# Designing a minibinder against a DUF6894 protein

The target is a DUF6894 domain-containing protein from Methylobacterium.

Target sequence: MPRYFFDTNDGLDFRDHIGCEFRDQAALRRGALKAITGLLAAGSEKCDSYSVVLQVRDEQDETIFVIRSVCQIDIQDKF

Starting binder sequence: NEEEEEEEVEREARRLLESILGLSAAERRERARAYMRSVQGKGERAQRVAQLAFAELARRLGLDANPEFYYLALLRQ

Predicted structure:
Amino acid sequence: MPRYFFDTNDGLDFRDHIGCEFRDQAALRRGALKAITGLLAAGSEKCDSYSVVLQVRDEQDETIFVIRSVCQIDIQDKF
Amino acid sequence: NEEEEEEEVEREARRLLESILGLSAAERRERARAYMRSVQGKGERAQRVAQLAFAELARRLGLDANPEFYYLALLRQ
Repeated sequence: MPRYFFDTNDGLDFRDHIGCEFRDQAALRRGALKAITGLLAAGSEKCDSYSVVLQVRDEQDETIFVIRSVCQIDIQDKF
Repeated sequence: NEEEEEEEVEREARRLLESILGLSAAERRERARAYMRSVQGKGERAQRVAQLAFAELARRLGLDANPEFYYLALLRQ
């Protein structure tokens, strides 16, 4: 199966040197979405504004796609 | 040589693992981020050390993550 690498930046760069195999592009997309959703949730627990960029690379070091995400929590006066 | 370098990386990863294994989930997250902050710009060796340590920790904690997401799995706890 093809191998892909998930690099992330949320203010800290993390370069993936291990990678993971995905059967097809649908599985790759689901994996990337699961990853960045989890990061947003964890990072947003203590921050009202949190952003993460996830970059997917193939074995030729070519970028396949990038997911850019932001979570912003607006607290109302009554809360 | 490459074998000696790999053994040294594994030893460093074991030390990192042992330093965080007994901590709470929140403390593990903070320590993992602090480590990643400390190795920013220091090259692939330090990041490989972190990946090996985080992979073993995620495995011991029973986290269902692909290998590339061990650091991320720790952040999600």

All structures and binding outcomes described here are computed predictions, not laboratory measurements.

## Mutant 1: R33H and N66S

Binder Arg33 lies in helix 2 and Asn66 in a loop. Their contacts are unknown, since the starting design, the first template, cannot be placed reliably on the target. What do R33H and N66S do to the predicted strength of the complex?

Result: They weaken it. The mutant has no reliable placement either, so contacts offer no explanation. The template stays.

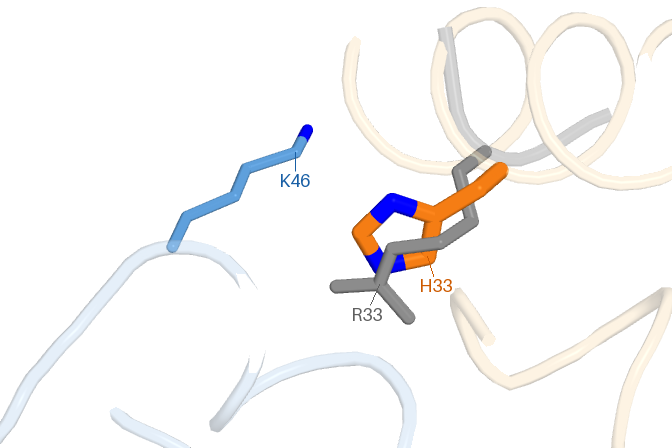
R33H near target Lys46, with the old binder laid onto the new pose, the old side chain in gray, the new one in orange and target residues in blue. Throughout, dashed lines are the polar contacts of just the one model drawn; the description keeps to bonds found in a majority of the models.

## Mutant 2: Q40I and Q51E

Binder Gln40, in a loop, and Gln51, in helix 3, likewise have no assignable partners. What do Q40I and Q51E do to the modelled interaction?

Result: They loosen it, and both are dropped. How the binder docks remains uncertain, and so does the cause.

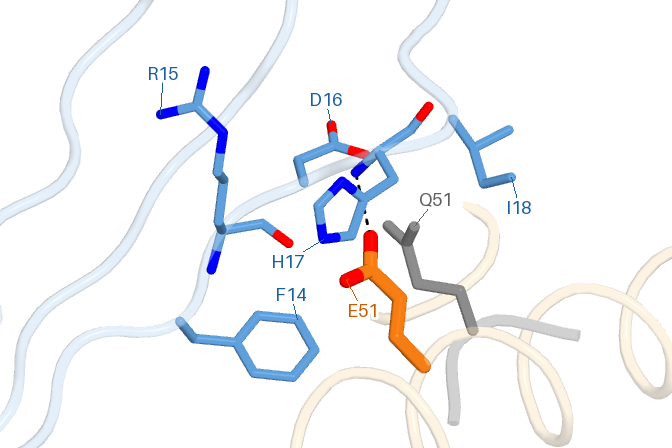
Q51E beside target residues Phe14 to Ile18.

## Mutant 3: Q51S and R76L

Still without dependable contacts, the binder trades Gln51 for a small serine and Arg76, in helix 4, for a hydrophobic leucine. Are Q51S and R76L predicted to make it less effective at binding?

Result: No, far more effective, and this mutant becomes the template. Ser51 hydrogen-bonds to the backbone of target Arg15 and His17 and rests against His17 and Ile18, while Leu76 meets target Phe14. A short hydroxyl side chain plausibly lets helix 3 approach the target loop closely while satisfying its backbone, though either mutation could supply the gain.

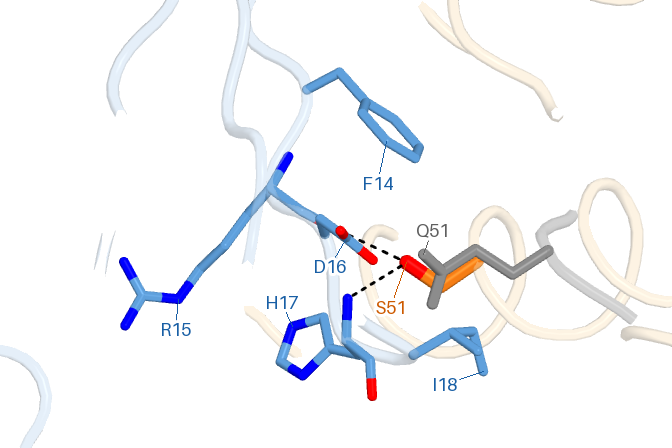
Q51S with the target loop from Phe14 to Ile18.

## Mutant 4: E44D and L72P

In helix 3, binder Glu44 forms a salt bridge with target Arg15 and leans on His17. In helix 4, Leu72 covers target Phe6, Thr8 and Phe14. For predicted binding, is E44D with L72P an upgrade or a downgrade?

Result: An upgrade, and both mutations are carried forward. Asp44 keeps the salt bridge and hydrogen-bonds to target His17, while Pro72 has no consistent partner. The shorter acid may fit better, or proline may reshape the start of helix 4; the contacts do not explain why losing leucine is tolerated.

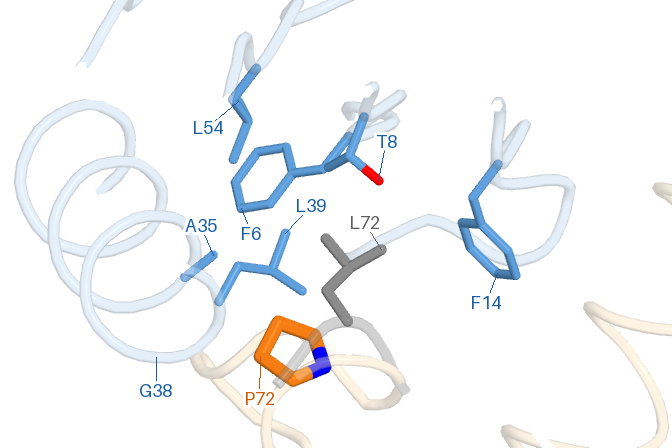
L72P with target Phe6, Thr8, Phe14 and nearby residues.

## Mutant 5: R33Q and F54W

Binder Arg33 makes a salt bridge with target Asp10 and lies along Leu12. Phe54, in binder helix 3, touches target Phe14. What do R33Q and F54W do to the computed strength of the complex?

Result: They weaken it, so neither is kept. The binder shifts, and Gln33 only grazes target Leu12, while Trp54 still meets target Phe14. The lost charge pair is a likely cost, though tryptophan's bulk may also matter.

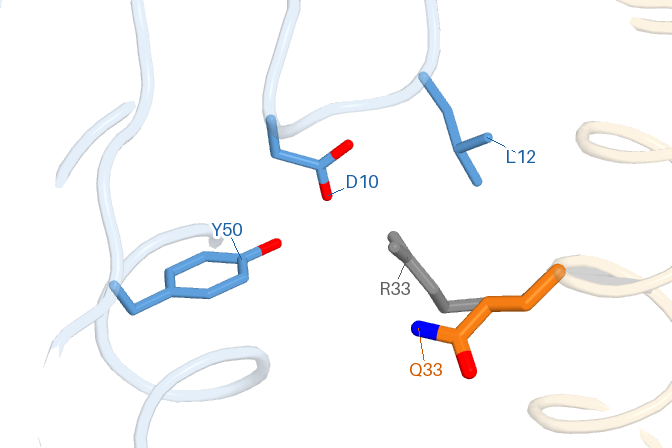
R33Q with target Asp10, Leu12 and Tyr50.

## Mutant 6: Q40M and E68K

Binder Gln40 sits against target Leu12 and Asp13, hydrogen-bonding to the latter's backbone. Glu68, in a binder loop, makes no lasting contact. What do Q40M and E68K do to the predicted interaction?

Result: They loosen it greatly and are discarded. The binder no longer docks convincingly. Methionine cannot replace glutamine's hydrogen bond, which may explain this, but the charge reversal at position 68 could contribute.

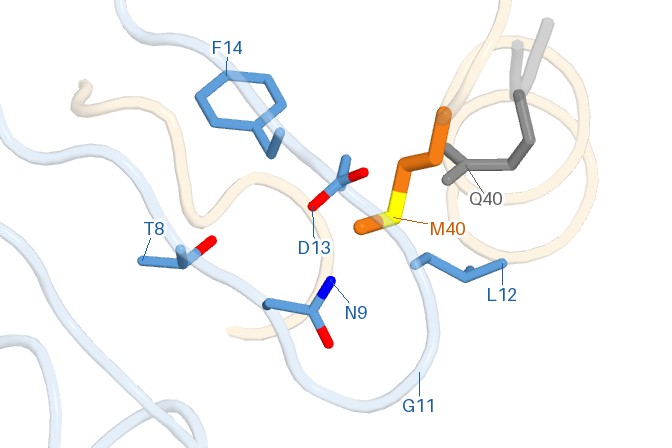
Q40M near target Leu12, Asp13 and Phe14, with the mutant laid onto the template's pose.

## Mutant 7: R48N and F54V

From helix 3, binder Arg48 presses against target His17, and binder Phe54 against target Phe14. Are R48N and F54V expected to render the binder less effective?

Result: Yes, far less effective, and the template stands. Asn48 hydrogen-bonds to target His17, but Val54 scarcely reaches target Phe14. Despite new packing by binder Ser51 and Leu52, Asp44 loses its hydrogen bond to target His17, and binder Gln47 its bond to the target Asp13 backbone. The smaller side chains may make the helix settle less favorably.

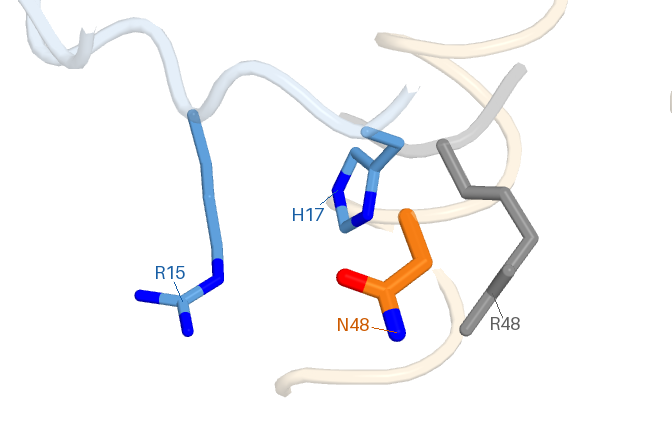
R48N with target Arg15 and His17.

## Mutant 8: L17V and A73L

Neither binder Leu17, in helix 1, nor Ala73, in helix 4, touches the target consistently. For modelled binding, is L17V with A73L an upgrade or a downgrade?

Result: An upgrade, and both join the template. Leu73 covers target Phe6, Thr8 and Phe14, the patch that binder Leu72 once occupied, and binder Gln77 gains a hydrogen bond to the backbone of target Ala35. Filling this largely hydrophobic patch is the likeliest benefit. Val17 stays out of contact, though an indirect effect is possible.

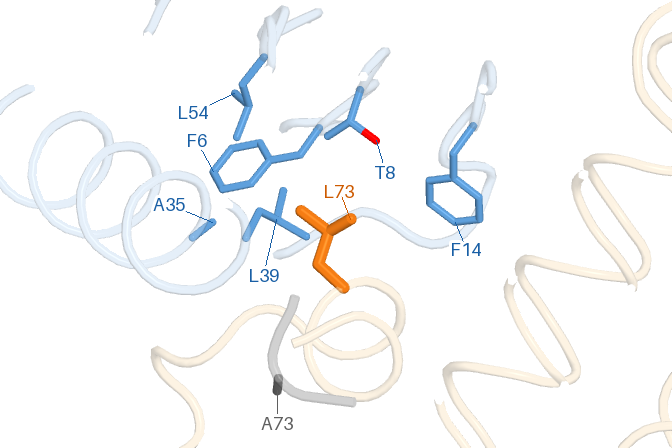
A73L with target Phe6, Thr8 and Phe14, the old binder laid onto the new pose.

## Mutant 9: D44H and F69V

Binder Asp44 pairs with target Arg15 and hydrogen-bonds to His17. Phe69, in a binder loop, rests on target Lys34. What do D44H and F69V do to the predicted strength of the complex?

Result: They weaken it and are dropped. His44 touches target Arg15 but makes neither polar link, and Val69 merely brushes target Cys20. Losing the negative charge, the aromatic surface or both probably accounts for the decline.

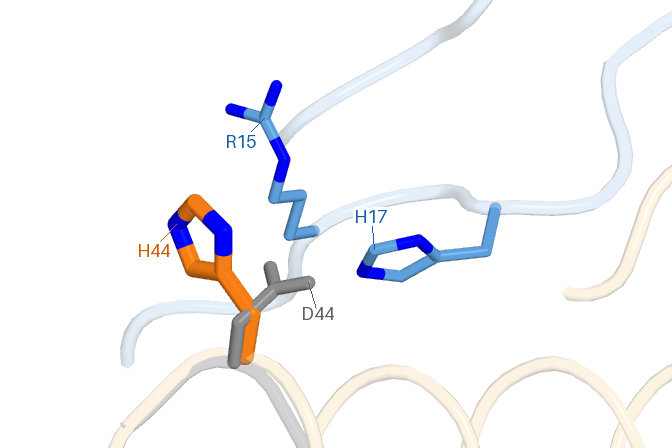
D44H with target Arg15 and His17.

## Mutant 10: A26E and E68A

Binder Ala26, in helix 2, has no regular partner, and Glu68 just reaches target Phe22. What do A26E and E68A do to the computed interaction?

Result: They loosen it, leaving the template unchanged. The binder moves, with Glu26 grazing target Lys46 and Ala68 meeting target Phe6 and Ala35. Binder Arg29 gains a salt bridge to target Glu45, but Pro72 leaves target Ile18 and Leu73 leaves target Phe6. The new contacts apparently do not repay the lost hydrophobic packing.

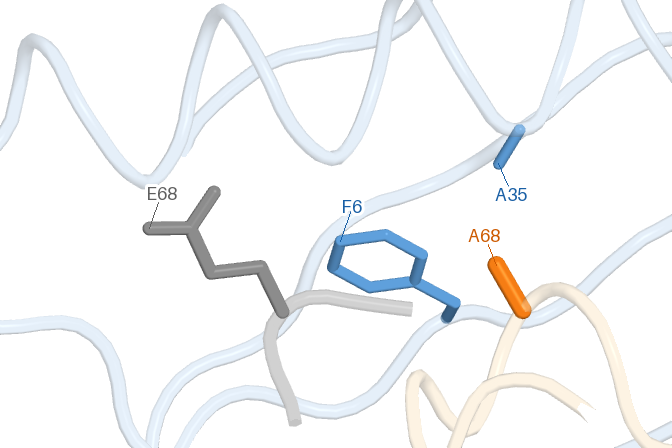
E68A with target Phe6 and Ala35, the old binder laid onto the new pose.

## Mutant 11: M36V and P72M

Binder Met36, in helix 2, and Pro72 both contact target Phe14, and the proline also meets target Ile18. Are M36V and P72M predicted to make the binder less effective?

Result: Yes, much less effective, and neither is retained. In a shifted pose, Val36 lies on target Leu12 and Met72 on target Ala35 and Leu39, while binder Leu73 loses target Phe6 and Thr8. Both mutated positions leave target Phe14, suggesting that enclosing this ring matters.

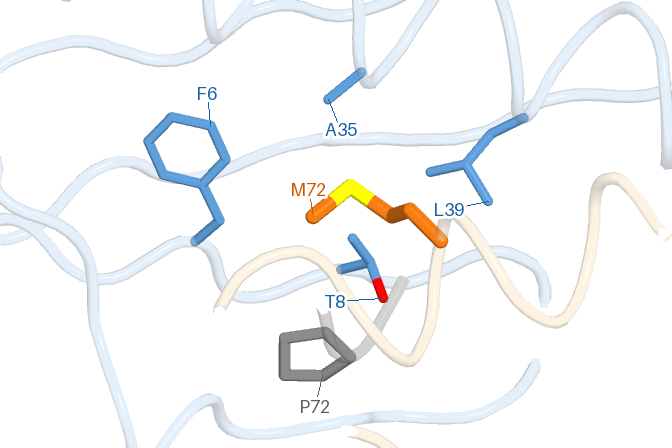
P72M with target Phe6, Thr8, Ala35 and Leu39, the old binder laid onto the new pose.

## Mutant 12: S51Q and L76R

Binder Ser51 bonds to the backbone of target Arg15 and His17, while Leu76 lightly touches target Phe14, Leu39 and Ala42. For predicted binding, is restoring the starting residues with S51Q and L76R an upgrade or a downgrade?

Result: A large downgrade, so the template stays. Gln51 hydrogen-bonds to target Asp16 and the His17 backbone, and Arg76 skims target Gly38. However, the binder shifts and its Asp44 loses the salt bridge to target Arg15. Glutamine may be too long here, although its effect cannot be separated from arginine's.

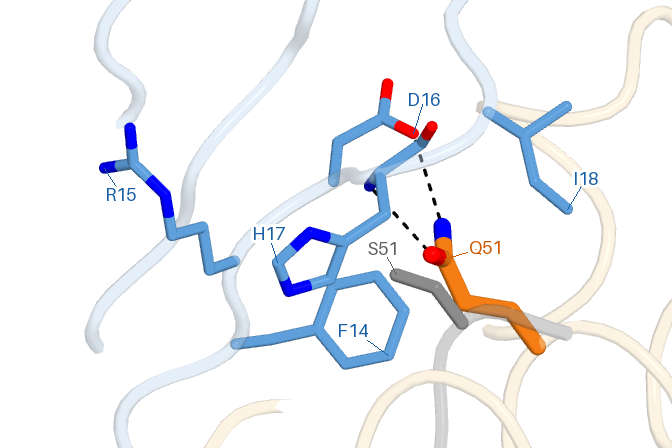
S51Q beside target residues Phe14 to Ile18.

## Mutant 13: Q40V and L52Y

Binder Gln40 contacts target Leu12 and bonds to the Asp13 backbone. Leu52, in binder helix 3, sits on target Ile18. What do Q40V and L52Y do to the modelled strength of the complex?

Result: They weaken it and are set aside. Tyr52 still meets target Ile18, but Val40 hardly reaches target Leu12, and binder Gln77 loses its bond to target Ala35. Like methionine, valine lacks a side-chain amide to bond with the target loop, a plausible cost.

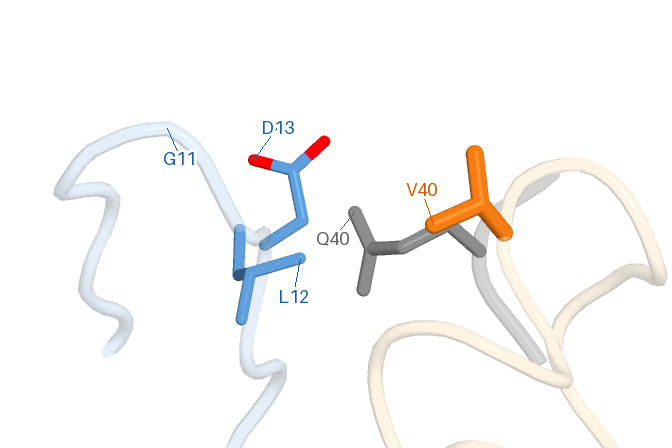
Q40V with target Gly11, Leu12 and Asp13.

## Mutant 14: R33H and R37Y

In helix 2, binder Arg33 and Arg37 both lie against target Leu12, and Arg33 also pairs with target Asp10. Are R33H and R37Y expected to leave the binder less effective?

Result: Yes, far less effective, and both are dropped. The two rings still contact target Leu12, but the salt bridge disappears, as do binder Arg29's contact with target Ala42 and Gln77's bond to target Ala35. Together with mutant 5, this suggests that position 33 needs its positive charge, though neither mutant tests it alone.

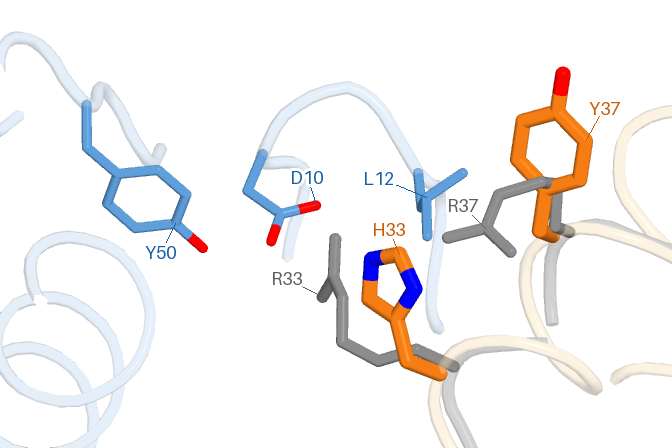
R33H and R37Y with target Asp10, Leu12 and Tyr50.

## Mutant 15: P72A and L73H

Binder Pro72 touches target Phe14 and Ile18, and its neighbor Leu73 covers target Phe6, Thr8 and Phe14. For computed binding, is P72A with L73H an upgrade or a downgrade?

Result: A downgrade, and the template is unchanged. The binder repositions, putting Ala72 against target Gly38 and Leu39 and leaving His73 without a stable contact. Polar histidine probably suits the patch poorly, and removing proline may also alter the backbone.

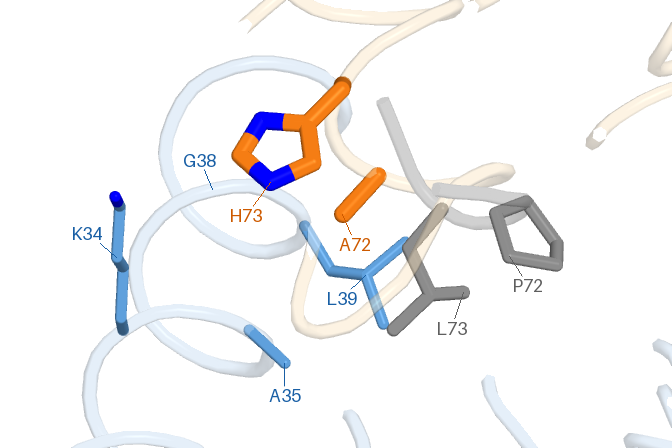
P72A and L73H with target Lys34, Ala35, Gly38 and Leu39, the old binder laid onto the new pose.

## Mutant 16: Q47L and S51E

From helix 3, binder Gln47 hydrogen-bonds to the target backbone at Asp13 and Arg15, and binder Ser51 does so at Arg15 and His17. What do Q47L and S51E do to the predicted interaction?

Result: They loosen it sharply and are rejected. No trustworthy pose remains to inspect. Leucine's side chain cannot hydrogen-bond and charged glutamate cannot donate to backbone carbonyls, so the grip on this loop is probably lost.

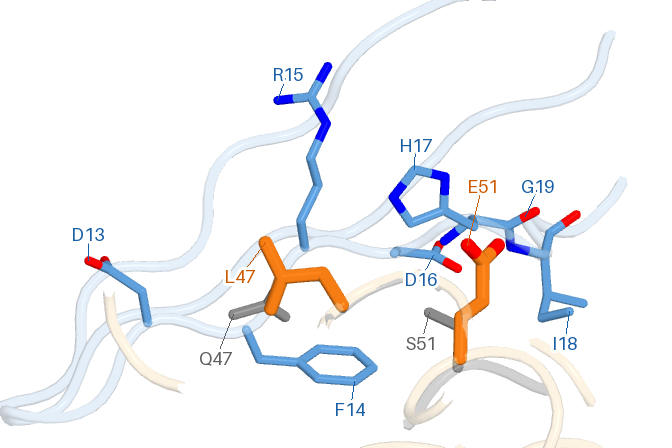
Q47L and S51E beside target Asp13 to Gly19, with the mutant laid onto the template's pose.

## Mutant 17: Y70R and L73M

Tyr70, in a binder loop, nestles against target Phe6, Asp16, Gly19 and Cys20 and hydrogen-bonds to Asp16. Binder Leu73 covers target Phe6, Thr8 and Phe14. Are Y70R and L73M predicted to make the binder less effective?

Result: Yes, less effective, so neither is kept. Arg70 only brushes target Cys20, and Met73 retains just target Phe14. Both positions let go of target Phe6, so lost hydrophobic packing is a likely cause.

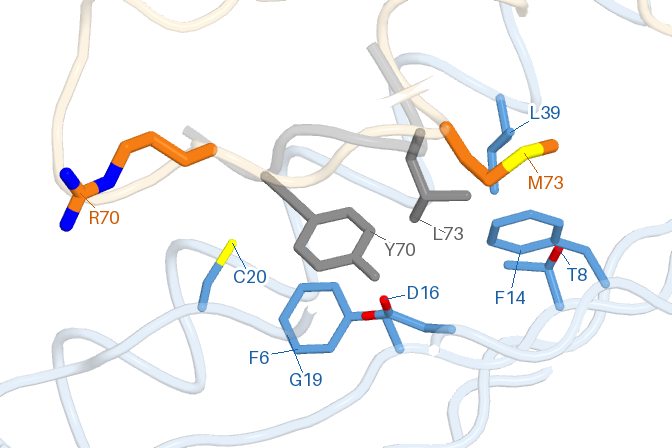
Y70R and L73M with target Phe6, Thr8, Phe14, Asp16 and Cys20.

## The best design

The best design is mutant 8, which carries L17V, E44D, Q51S, L72P, A73L and R76L. Its interface is modelled confidently, and it is predicted to bind far better than the start.

Final binder sequence: NEEEEEEEVEREARRLVESILGLSAAERRERARAYMRSVQGKGDRAQRVASLAFAELARRLGLDANPEFYYPLLLLQ

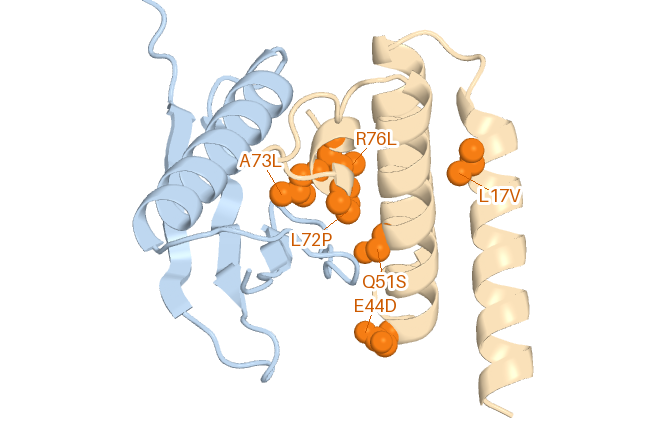
The whole final complex, with the target pale blue, the binder pale orange and side chains that differ from the start as orange spheres.

## What does this target want from a binder?

Because mutations come in pairs, each position's role is an inference. The predictions favor hydrogen bonds to the target's loop backbone at Asp13, Arg15 and His17, supplied by binder Gln40, Gln47 and a small Ser51. They also favor complementary charges on either side, with binder Arg33 facing target Asp10 and binder Asp44 facing target Arg15.

Around target Phe14, they favor the hydrophobic side chains of binder Met36, Phe54, Pro72 and Leu73, with Leu73 and the aromatic Tyr70 also covering target Phe6.

In the binder, the predictions argue against nonpolar residues at 40 or 47, longer side chains at 51, loss of charge at 33 or 44, and changes in size or polarity within the hydrophobic cluster. New contacts that displace the binder from these anchors are not expected to pay off.